Nanobody designs against a Halorubrum trueperi acyl-CoA thioesterase

The target was an acyl-CoA thioesterase from Halorubrum trueperi, an enzyme of the kind that hydrolyses acyl-CoA thioesters. The site combined exposed beta strands with neighbouring loops, mixing nonpolar side chains with threonines and acidic residues. The binder was a 126-residue nanobody, numbered sequentially rather than by an antibody scheme. The structures and binding effects described here, however plausible, were all computed rather than measured.

Target sequence: MSAGMAEPVELFGAYPNTVVMSYEYNWKIRFDDIDRAGVLFYPELFRASHRAVEDYMEDIGFQFGEIVEEGWGMPVVHAEAEYHIPLRYGDLVRIEVTADPGETSVHFDVIGYTDNDEVAFEVGETHVTVDMETFETIEVPPELQEALAE

Starting nanobody: QVQLVESGGGSVQAGGSLRLSCAASGNISNIYVFGWFRQAPGKEREGVAALFLAGGSAYYADSVKGRFTVSLDNAKNTVYLQMNSLKPEDTALYYCAAKEPDDEDGRKYPPKFNYWGQGTQVTVSA

The two are predicted to dock like this:
């Protein structure tokens, strides 16, 4: 069991009445993350969120590079963001990642919190599972379904 | 509806290069992946390359890795397949294909590509 497991959060979606553990990722806003107005440059949000998703997947045993070598992949097919509170140089952001696996896709909710536990942003990132020989969408492997449920 | 029109096929000697084009038109805002496929006479159609648009990830069949490159020109809504170091085994009818989600919330992703072009012939002579 990971010593850094975050407190349970309630997940809306495919798993009603299930308490889903979140994965915590801590992010400090650095000088190269901001624009000339002194606030987070918006594409950096997607980059940090994707890094958090990648770290979560590795923590549960599914490193993206290794699954491609096994003959399947998880490309991103959709991403969206809601920006609530501007982030500035030096801000500390606690990112929590939760997953909502479907039949052939996994949706990740990525929520960034300020020091005061206010929601600064929400990112949704949808991946599909694909076969590397046909590029067709396949069912999420049972091993991944089980890992995301834990 | 989405329409896909391939062009750029032709005859070339082994070792040569060709660039295929796939012009996409119609209601293309929901397309999330473009694929290139090929079918040689008497063989099953096979995947060559796929470009997933949101993340820009490109995937290739092992037989073409390092030789073929897929790309997108958003301004022209045109997908390209740059084929270098061509071999006689690359001789085939090449198809462009595209796929969109089944539902409006984007959570249902069908396995098969929905839209197909008519194909463009590539012939590589020894």
């Amino acid at each position: 069991m990971s010593a850094g497991m975050a407190e349970p959060v309630e997940l809306f979606g495919a798993y009603p009445n299930t308490v889903v553990m979140s994965y915590e990722y801590n992010w400090k806003i650095r000088f190269d993350d901001i624009d000339r107005a002194g606030v987070l440059f918006y594409p950096e949000l997607f980059r940090a969120s994707h890094r958090a998703v990648e770290d979560y997947m590795e923590d549960i045993g599914f490193q993206f590079g290794e699954i491609v070598e096994e003959g399947w992949g998880m490309p991103v097919v959709h991403a969206e963001a809601e920006y609530h509170i501007p982030l500035r140089y030096g801000d500390l952001v606690r990112i929590e990642v939760t997953a909502d696996p479907g039949e052939t896709s996994v949706h990740f909710d990525v929520i960034g919190y300020t020091d005061n536990d206010e929601v600064a942003f929400e990112v949704g990132e949808t991946h599909v599972t694909v076969d590397m020989e046909t590029f067709e969408t396949i069912e999420v492997p049972p091993e991944l379904q089980e890992a995301l449920a834990e | 509806q989405v329409q896909l029109v391939e062009s750029g096929g032709g005859s070339v000697q082994a070792g040569g290069s060709l660039r295929l084009s796939c012009a996409a038109s119609g209601n293309i805002s929901n397309i999330y992946v473009f694929g290139w496929f090929r079918q040689a006479p008497g063989k099953e159609r096979e995947g060559v390359a796929a470009l997933f648009l949101a993340g820009g990830s490109a995937y290739y069949a092992d037989s073409v890795k390092g030789r073929f490159t897929v790309s997108l020109d958003n301004a022209k809504n045109t997908v390209y397949l740059q084929m270098n170091s061509l071999k006689p085994e690359d001789t085939a009818l090449y198809y462009c294909a595209a796929k969109e989600p089944d539902d409006e919330d984007g959570r249902k992703y069908p396995p098969k590509f929905n839209y197909w072009g008519q194909g463009t012939q590539v012939t590589v002579s020894a």

In the starting model, Tyr32 of CDR1 lay against the target's Val77. CDR2 placed Ala50, Phe52, Ala54 and Tyr59 over a patch formed by the target's Pro75, Val76, Val77, Val130, Met132 and Phe135. From CDR3, Tyr109 reached across the strands and Phe113 met the target's Phe135, while Lys99, Arg107 and Pro111 made polar contacts. Every swap below was in the nanobody, and each design was compared with its parent sequence, the best design up to that point.

The first design combined Lys99→Gln and Pro101→Ala in CDR3 and was predicted to strengthen binding. Lys99 had hydrogen-bonded to the target's Thr137, whereas the glutamine made no lasting contact, and position 101 made none before or after. Elsewhere, the binder's Tyr59 gained contact with the target's Gly73 and a hydrogen bond to the Met74 backbone, and Pro111 settled against the target's Thr137. Arg107 lost its salt bridge to the target's Asp100, and both Arg107 and Tyr109 gave up backbone hydrogen bonds. Those polar links were apparently dispensable, although neither swap could be credited alone. Both were carried forward.

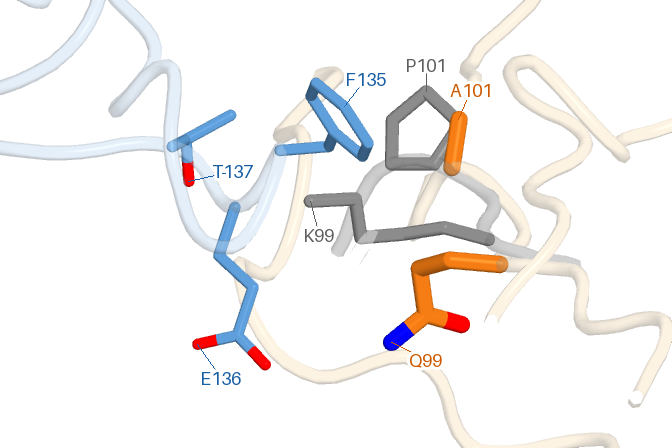
Lys99→Gln and Pro101→Ala near the target's Phe135, Glu136 and Thr137, with old side chains in gray, new ones in orange and target residues in blue. Dashes in these pictures mark polar contacts in a single prediction; the description keeps to bonds found in a majority of the models.

With Tyr32→Phe in CDR1 and Ser57→Thr in CDR2, the predicted strength of binding grew. Phe32, lacking the hydroxyl, kept the contact with the target's Val77 and added Thr137. Ser57 had only grazed the target's Pro75, but threonine, with its extra methyl group, rested against it. Both changes plausibly suited a nonpolar surface, though their shares could not be separated. The binder's Tyr59 lost its contact with Gly73, and the pair joined the parent sequence.

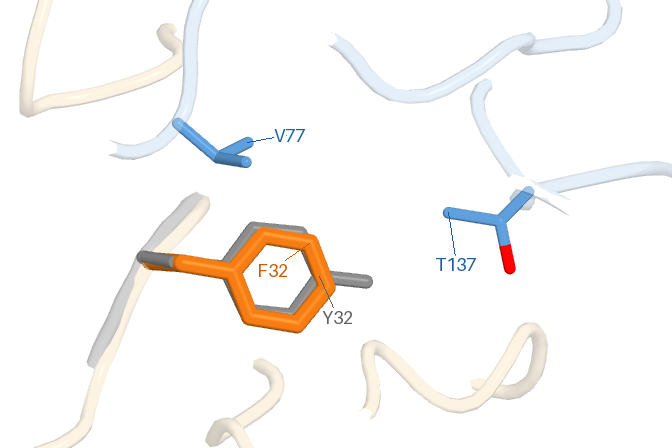
Tyr32→Phe, with the target's Val77 and Thr137.

The variant with Leu53→Pro in CDR2 and Glu104→Asp and Asn114→Ala in CDR3 was a keeper, predicted to bind better. None of these positions held a steady contact with the target, before or after. The binder's Tyr109 gained packing against the target's Thr126, while framework Phe37 lost touch with Phe135. Proline may have stiffened CDR2, but the contacts did not really explain the gain. All three swaps entered the parent sequence.

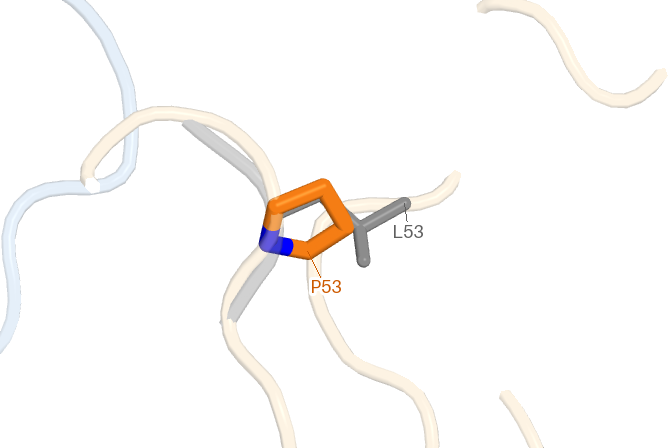
Leu53→Pro, with no target residue near enough to be drawn.

In the computations, Tyr109→Val with Phe113→Thr, both in CDR3, weakened binding greatly. Tyr109 had covered the target's Val77, Thr126 and Val128 and made a backbone hydrogen bond to Thr137, and Phe113 had lain against Phe135 and Glu136. The variant could not be placed reliably on the target. Short, branched side chains probably could not fill the space left by the rings, and the parent sequence was retained.

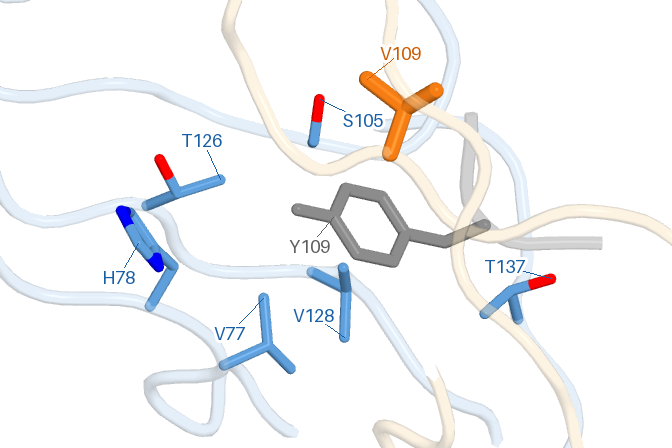
Tyr109→Val, with the target's Val77, His78, Ser105, Thr126, Val128 and Thr137.

For the CDR2 variant carrying Phe52→Gln, Thr57→Ala and Tyr59→Gln, predicted binding fell sharply. All three original residues had touched the target's Pro75. Phe52 also met Val130, and Tyr59 spanned Val130, Met132 and Phe135 while hydrogen-bonding to the Met74 backbone. No dependable complex emerged, perhaps because polar amides and a small alanine made a poor cover for so hydrophobic a patch. The swaps were discarded.

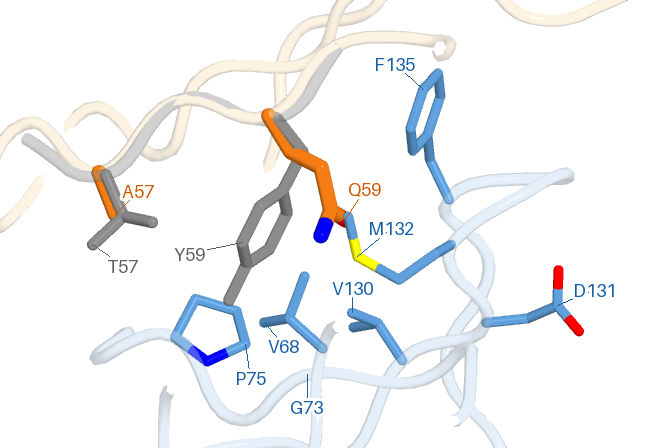
Tyr59→Gln and Thr57→Ala laid onto the earlier design's pose, with target residues including Pro75, Val130, Met132 and Phe135.

The Phe52→Val and Thr57→Val design was dropped, as it was expected to bind far worse. Its position on the target was uncertain, so no new contacts could be read. Valine is nonpolar and resembles threonine in shape, but is much shorter than phenylalanine. Lost reach from position 52 to the target's Pro75 and Val130 seemed the likelier cause, although the hydroxyl of Thr57 may also have mattered.

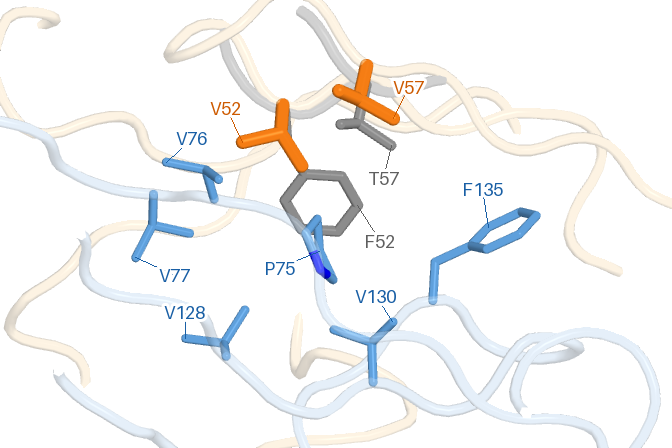
Phe52→Val and Thr57→Val laid onto the earlier design's pose, with target residues including Pro75, Val77 and Val130.

Combining Phe52→Met, Tyr59→Val and Phe113→Met was predicted to weaken binding severely. This removed rings that had lain on the target's Pro75, Val130 and Phe135, and the model no longer settled on a convincing arrangement. All the replacements were hydrophobic, suggesting that flexible or short chains could not stand in for broad, rigid faces. None was kept.

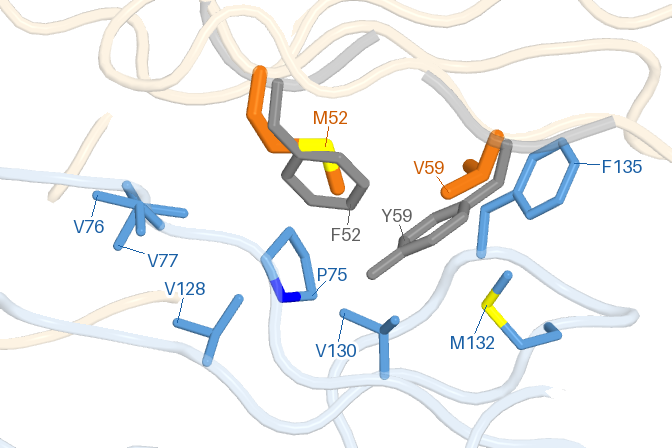
Tyr59→Val and Phe52→Met, with target residues including Pro75, Val130, Met132 and Phe135.

When Tyr59→Val was paired with Tyr109→Asn, computed binding again shrank dramatically. The tyrosines had occupied separate parts of the site, one over the target's Pro75 and Met132, the other over Val77 and Val128. No trustworthy binding mode remained. Valine could not supply the side-chain hydrogen bond to the target's Met74, and asparagine offered little nonpolar surface, so either loss could have been responsible. The parent sequence stood.

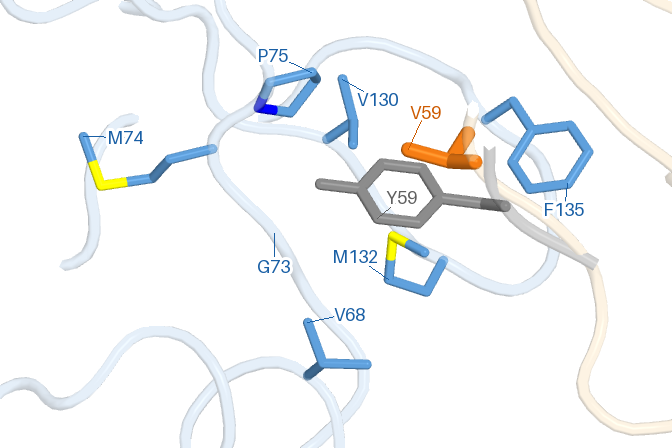
Tyr59→Val, with target residues including Met74, Pro75, Val130, Met132 and Phe135.

The design with Gly55→Trp in CDR2 and Tyr109→Glu and Pro110→Leu in CDR3 was set aside, with much poorer predicted binding. Gly55 had merely brushed the target's Val76, whereas tryptophan reached His50, Val76, Ala79 and Glu125. Leu110 extended proline's glancing contact with the target's Thr137 to packing on Thr104, Thr137 and Ile138, and the binder's Lys112 met Glu136. Glu109, however, held no steady contact, and Phe32 lost the target's Thr137. The added packing at the margins apparently could not make up for a carboxylate replacing the ring over the target's valines.

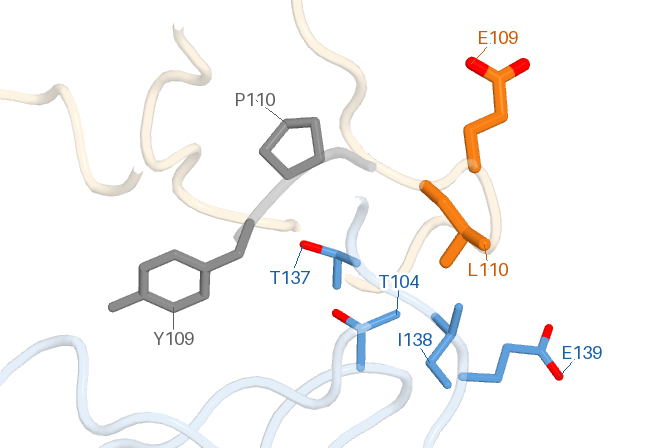
Tyr109→Glu and Pro110→Leu, with the old binder laid onto the new pose and the target's Thr104, Thr137, Ile138 and Glu139.

Ala54→Gly, Gly55→Tyr and Tyr109→Asn together were predicted to cost a great deal of binding. Glycine removed the methyl group that had touched the target's Val77, and asparagine removed the ring on that same valine. The complex was too uncertain to show whether the new tyrosine in CDR2 found a partner. Uncovering Val77 was a plausible cause, and the swaps were left behind.

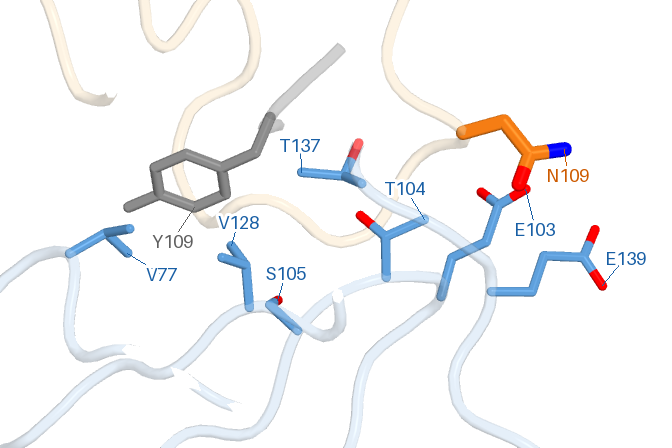
Tyr109→Asn laid onto the earlier design's pose, with target residues including Val77, Val128 and Thr137.

For the Phe52→Ile, Tyr59→Leu and Phe113→Tyr variant, modelled binding dropped steeply. Ile52 kept the target's Pro75 but traded Val130 for Val77. Leu59 kept Met132 and Phe135 but lost Pro75, Val130 and the hydrogen bond to Met74, and the binder's Thr57 also left Pro75. Tyr113 preserved the old packing and, like Gln99, gained a hydrogen bond to the target's Phe135 backbone, while Tyr109 regained a backbone bond to Thr104. These new bonds seemingly did not offset the thinner cover over Pro75 and Val130, and the design was not kept.

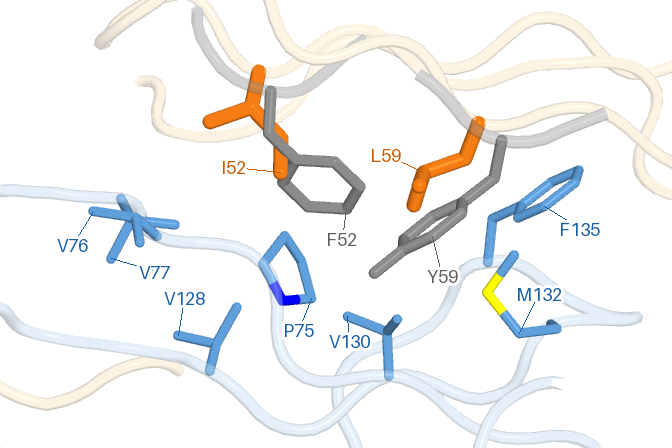
Tyr59→Leu and Phe52→Ile, with target residues including Pro75, Val77, Val130, Met132 and Phe135.

The Gly55→Leu and Tyr109→Lys variant was passed over, being predicted to bind much less well. Leu55 reached the target's His50 and Val76, but Lys109 found no stable partner. The binder's Phe37, Tyr59 and Pro110 picked up the target's Phe135, Gly73 and Thr137 respectively, while Phe32 lost Thr137 and Tyr59 lost Phe135. Since neither lysine nor glutamate engaged the target from position 109, the missing ring probably mattered more than the sign of the charge.

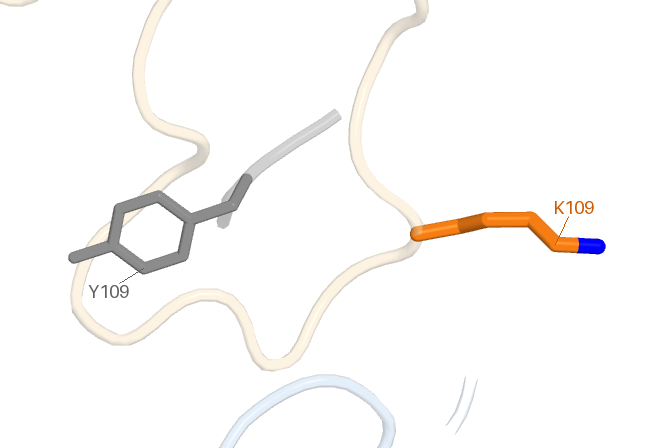
Tyr109→Lys, with the old binder laid onto the new pose and no target residue close enough to be drawn.

Tyr59→Arg with Pro111→Arg was computed to weaken binding drastically, and no reliable complex was obtained. The first swap put a charge where tyrosine had covered the target's hydrophobic patch. The second replaced a CDR3 proline that had only skimmed the target's Glu136 and Thr137 but may have shaped the loop. Any attraction to Glu136 was apparently insufficient, and the parent sequence stayed.

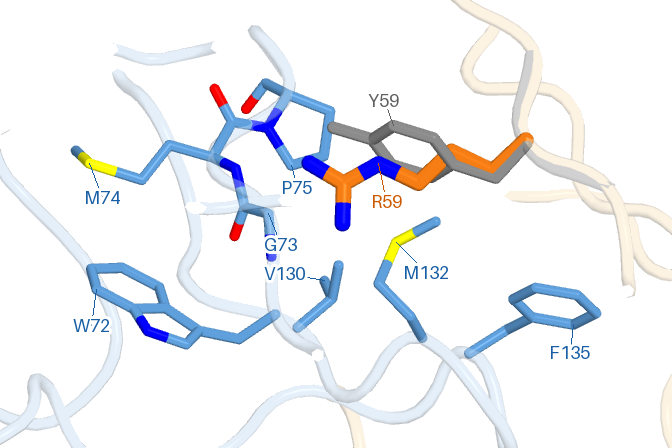
Tyr59→Arg laid onto the earlier design's pose, with target residues including Met74, Pro75, Met132 and Phe135.

With Ala50→Arg in CDR2 and Pro111→His and Lys112→Tyr in CDR3, expected binding declined heavily. Ala50 had sat against the target's Phe135, while Pro111 and Lys112 lightly touched Glu136. The variant had no well-defined placement. A long, charged arginine may have crowded Phe135, though losing the proline or lysine could equally have contributed. These swaps were not adopted.

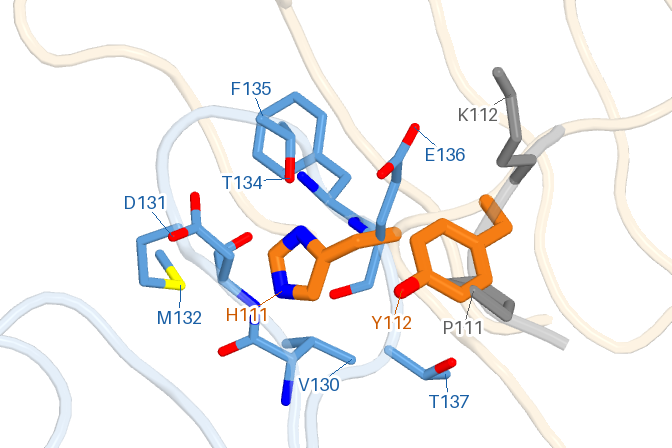
Pro111→His and Lys112→Tyr laid onto the earlier design's pose, with target residues including Phe135, Glu136 and Thr137.

The Tyr59→Lys and Phe113→Thr design was rejected for far weaker predicted binding. Both original rings had contacted the target's Phe135, and without them the nanobody could not be positioned with confidence. A charged chain and a small polar one presumably left that phenylalanine poorly covered.

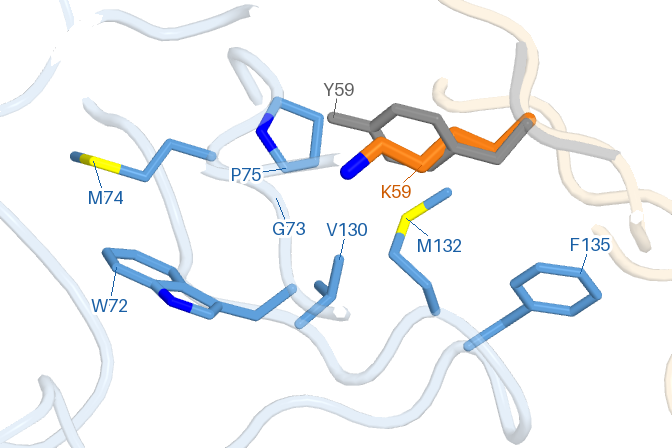
Tyr59→Lys laid onto the earlier design's pose, with target residues including Pro75, Val130, Met132 and Phe135.

The best design overall was the third, carrying Tyr32→Phe, Leu53→Pro, Ser57→Thr, Lys99→Gln, Pro101→Ala, Glu104→Asp and Asn114→Ala. It was predicted to bind far better than the starting nanobody, with a confidently modelled interface.

Its sequence: QVQLVESGGGSVQAGGSLRLSCAASGNISNIFVFGWFRQAPGKEREGVAALFPAGGTAYYADSVKGRFTVSLDNAKNTVYLQMNSLKPEDTALYYCAAQEADDDDGRKYPPKFAYWGQGTQVTVSA

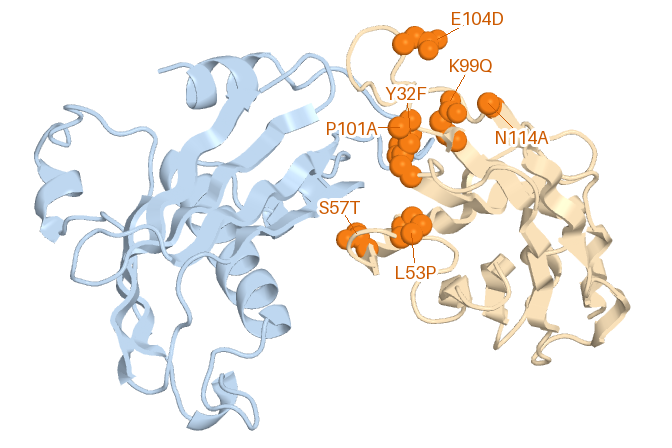
The whole final complex, with the target in pale blue, the binder in pale orange and side chains that differ from the start as orange spheres.

For this target, the predictions favored aromatic rings spread over its nonpolar surface. The binder's Phe52 and Tyr59 covered the target's Pro75 and Val130, with Tyr59 also reaching Met132, Phe135 and the Met74 backbone. Tyr109 lay over the target's Val77, Thr126 and Val128, and Phe113 against Phe135 and Glu136. Around them, the models favored Phe32 on Val77 and Thr137, small alanines at 50 and 54, and threonine at 57 against Pro75.

The predictions argued against replacing the central rings with charged, small polar or aliphatic side chains, and neither bulk at position 55 nor extra hydrogen bonds rescued such designs. Because swaps always came in groups, no single residue was shown to be indispensable, but every predicted gain left Phe52, Tyr59, Tyr109 and Phe113 in place and made modest changes around them.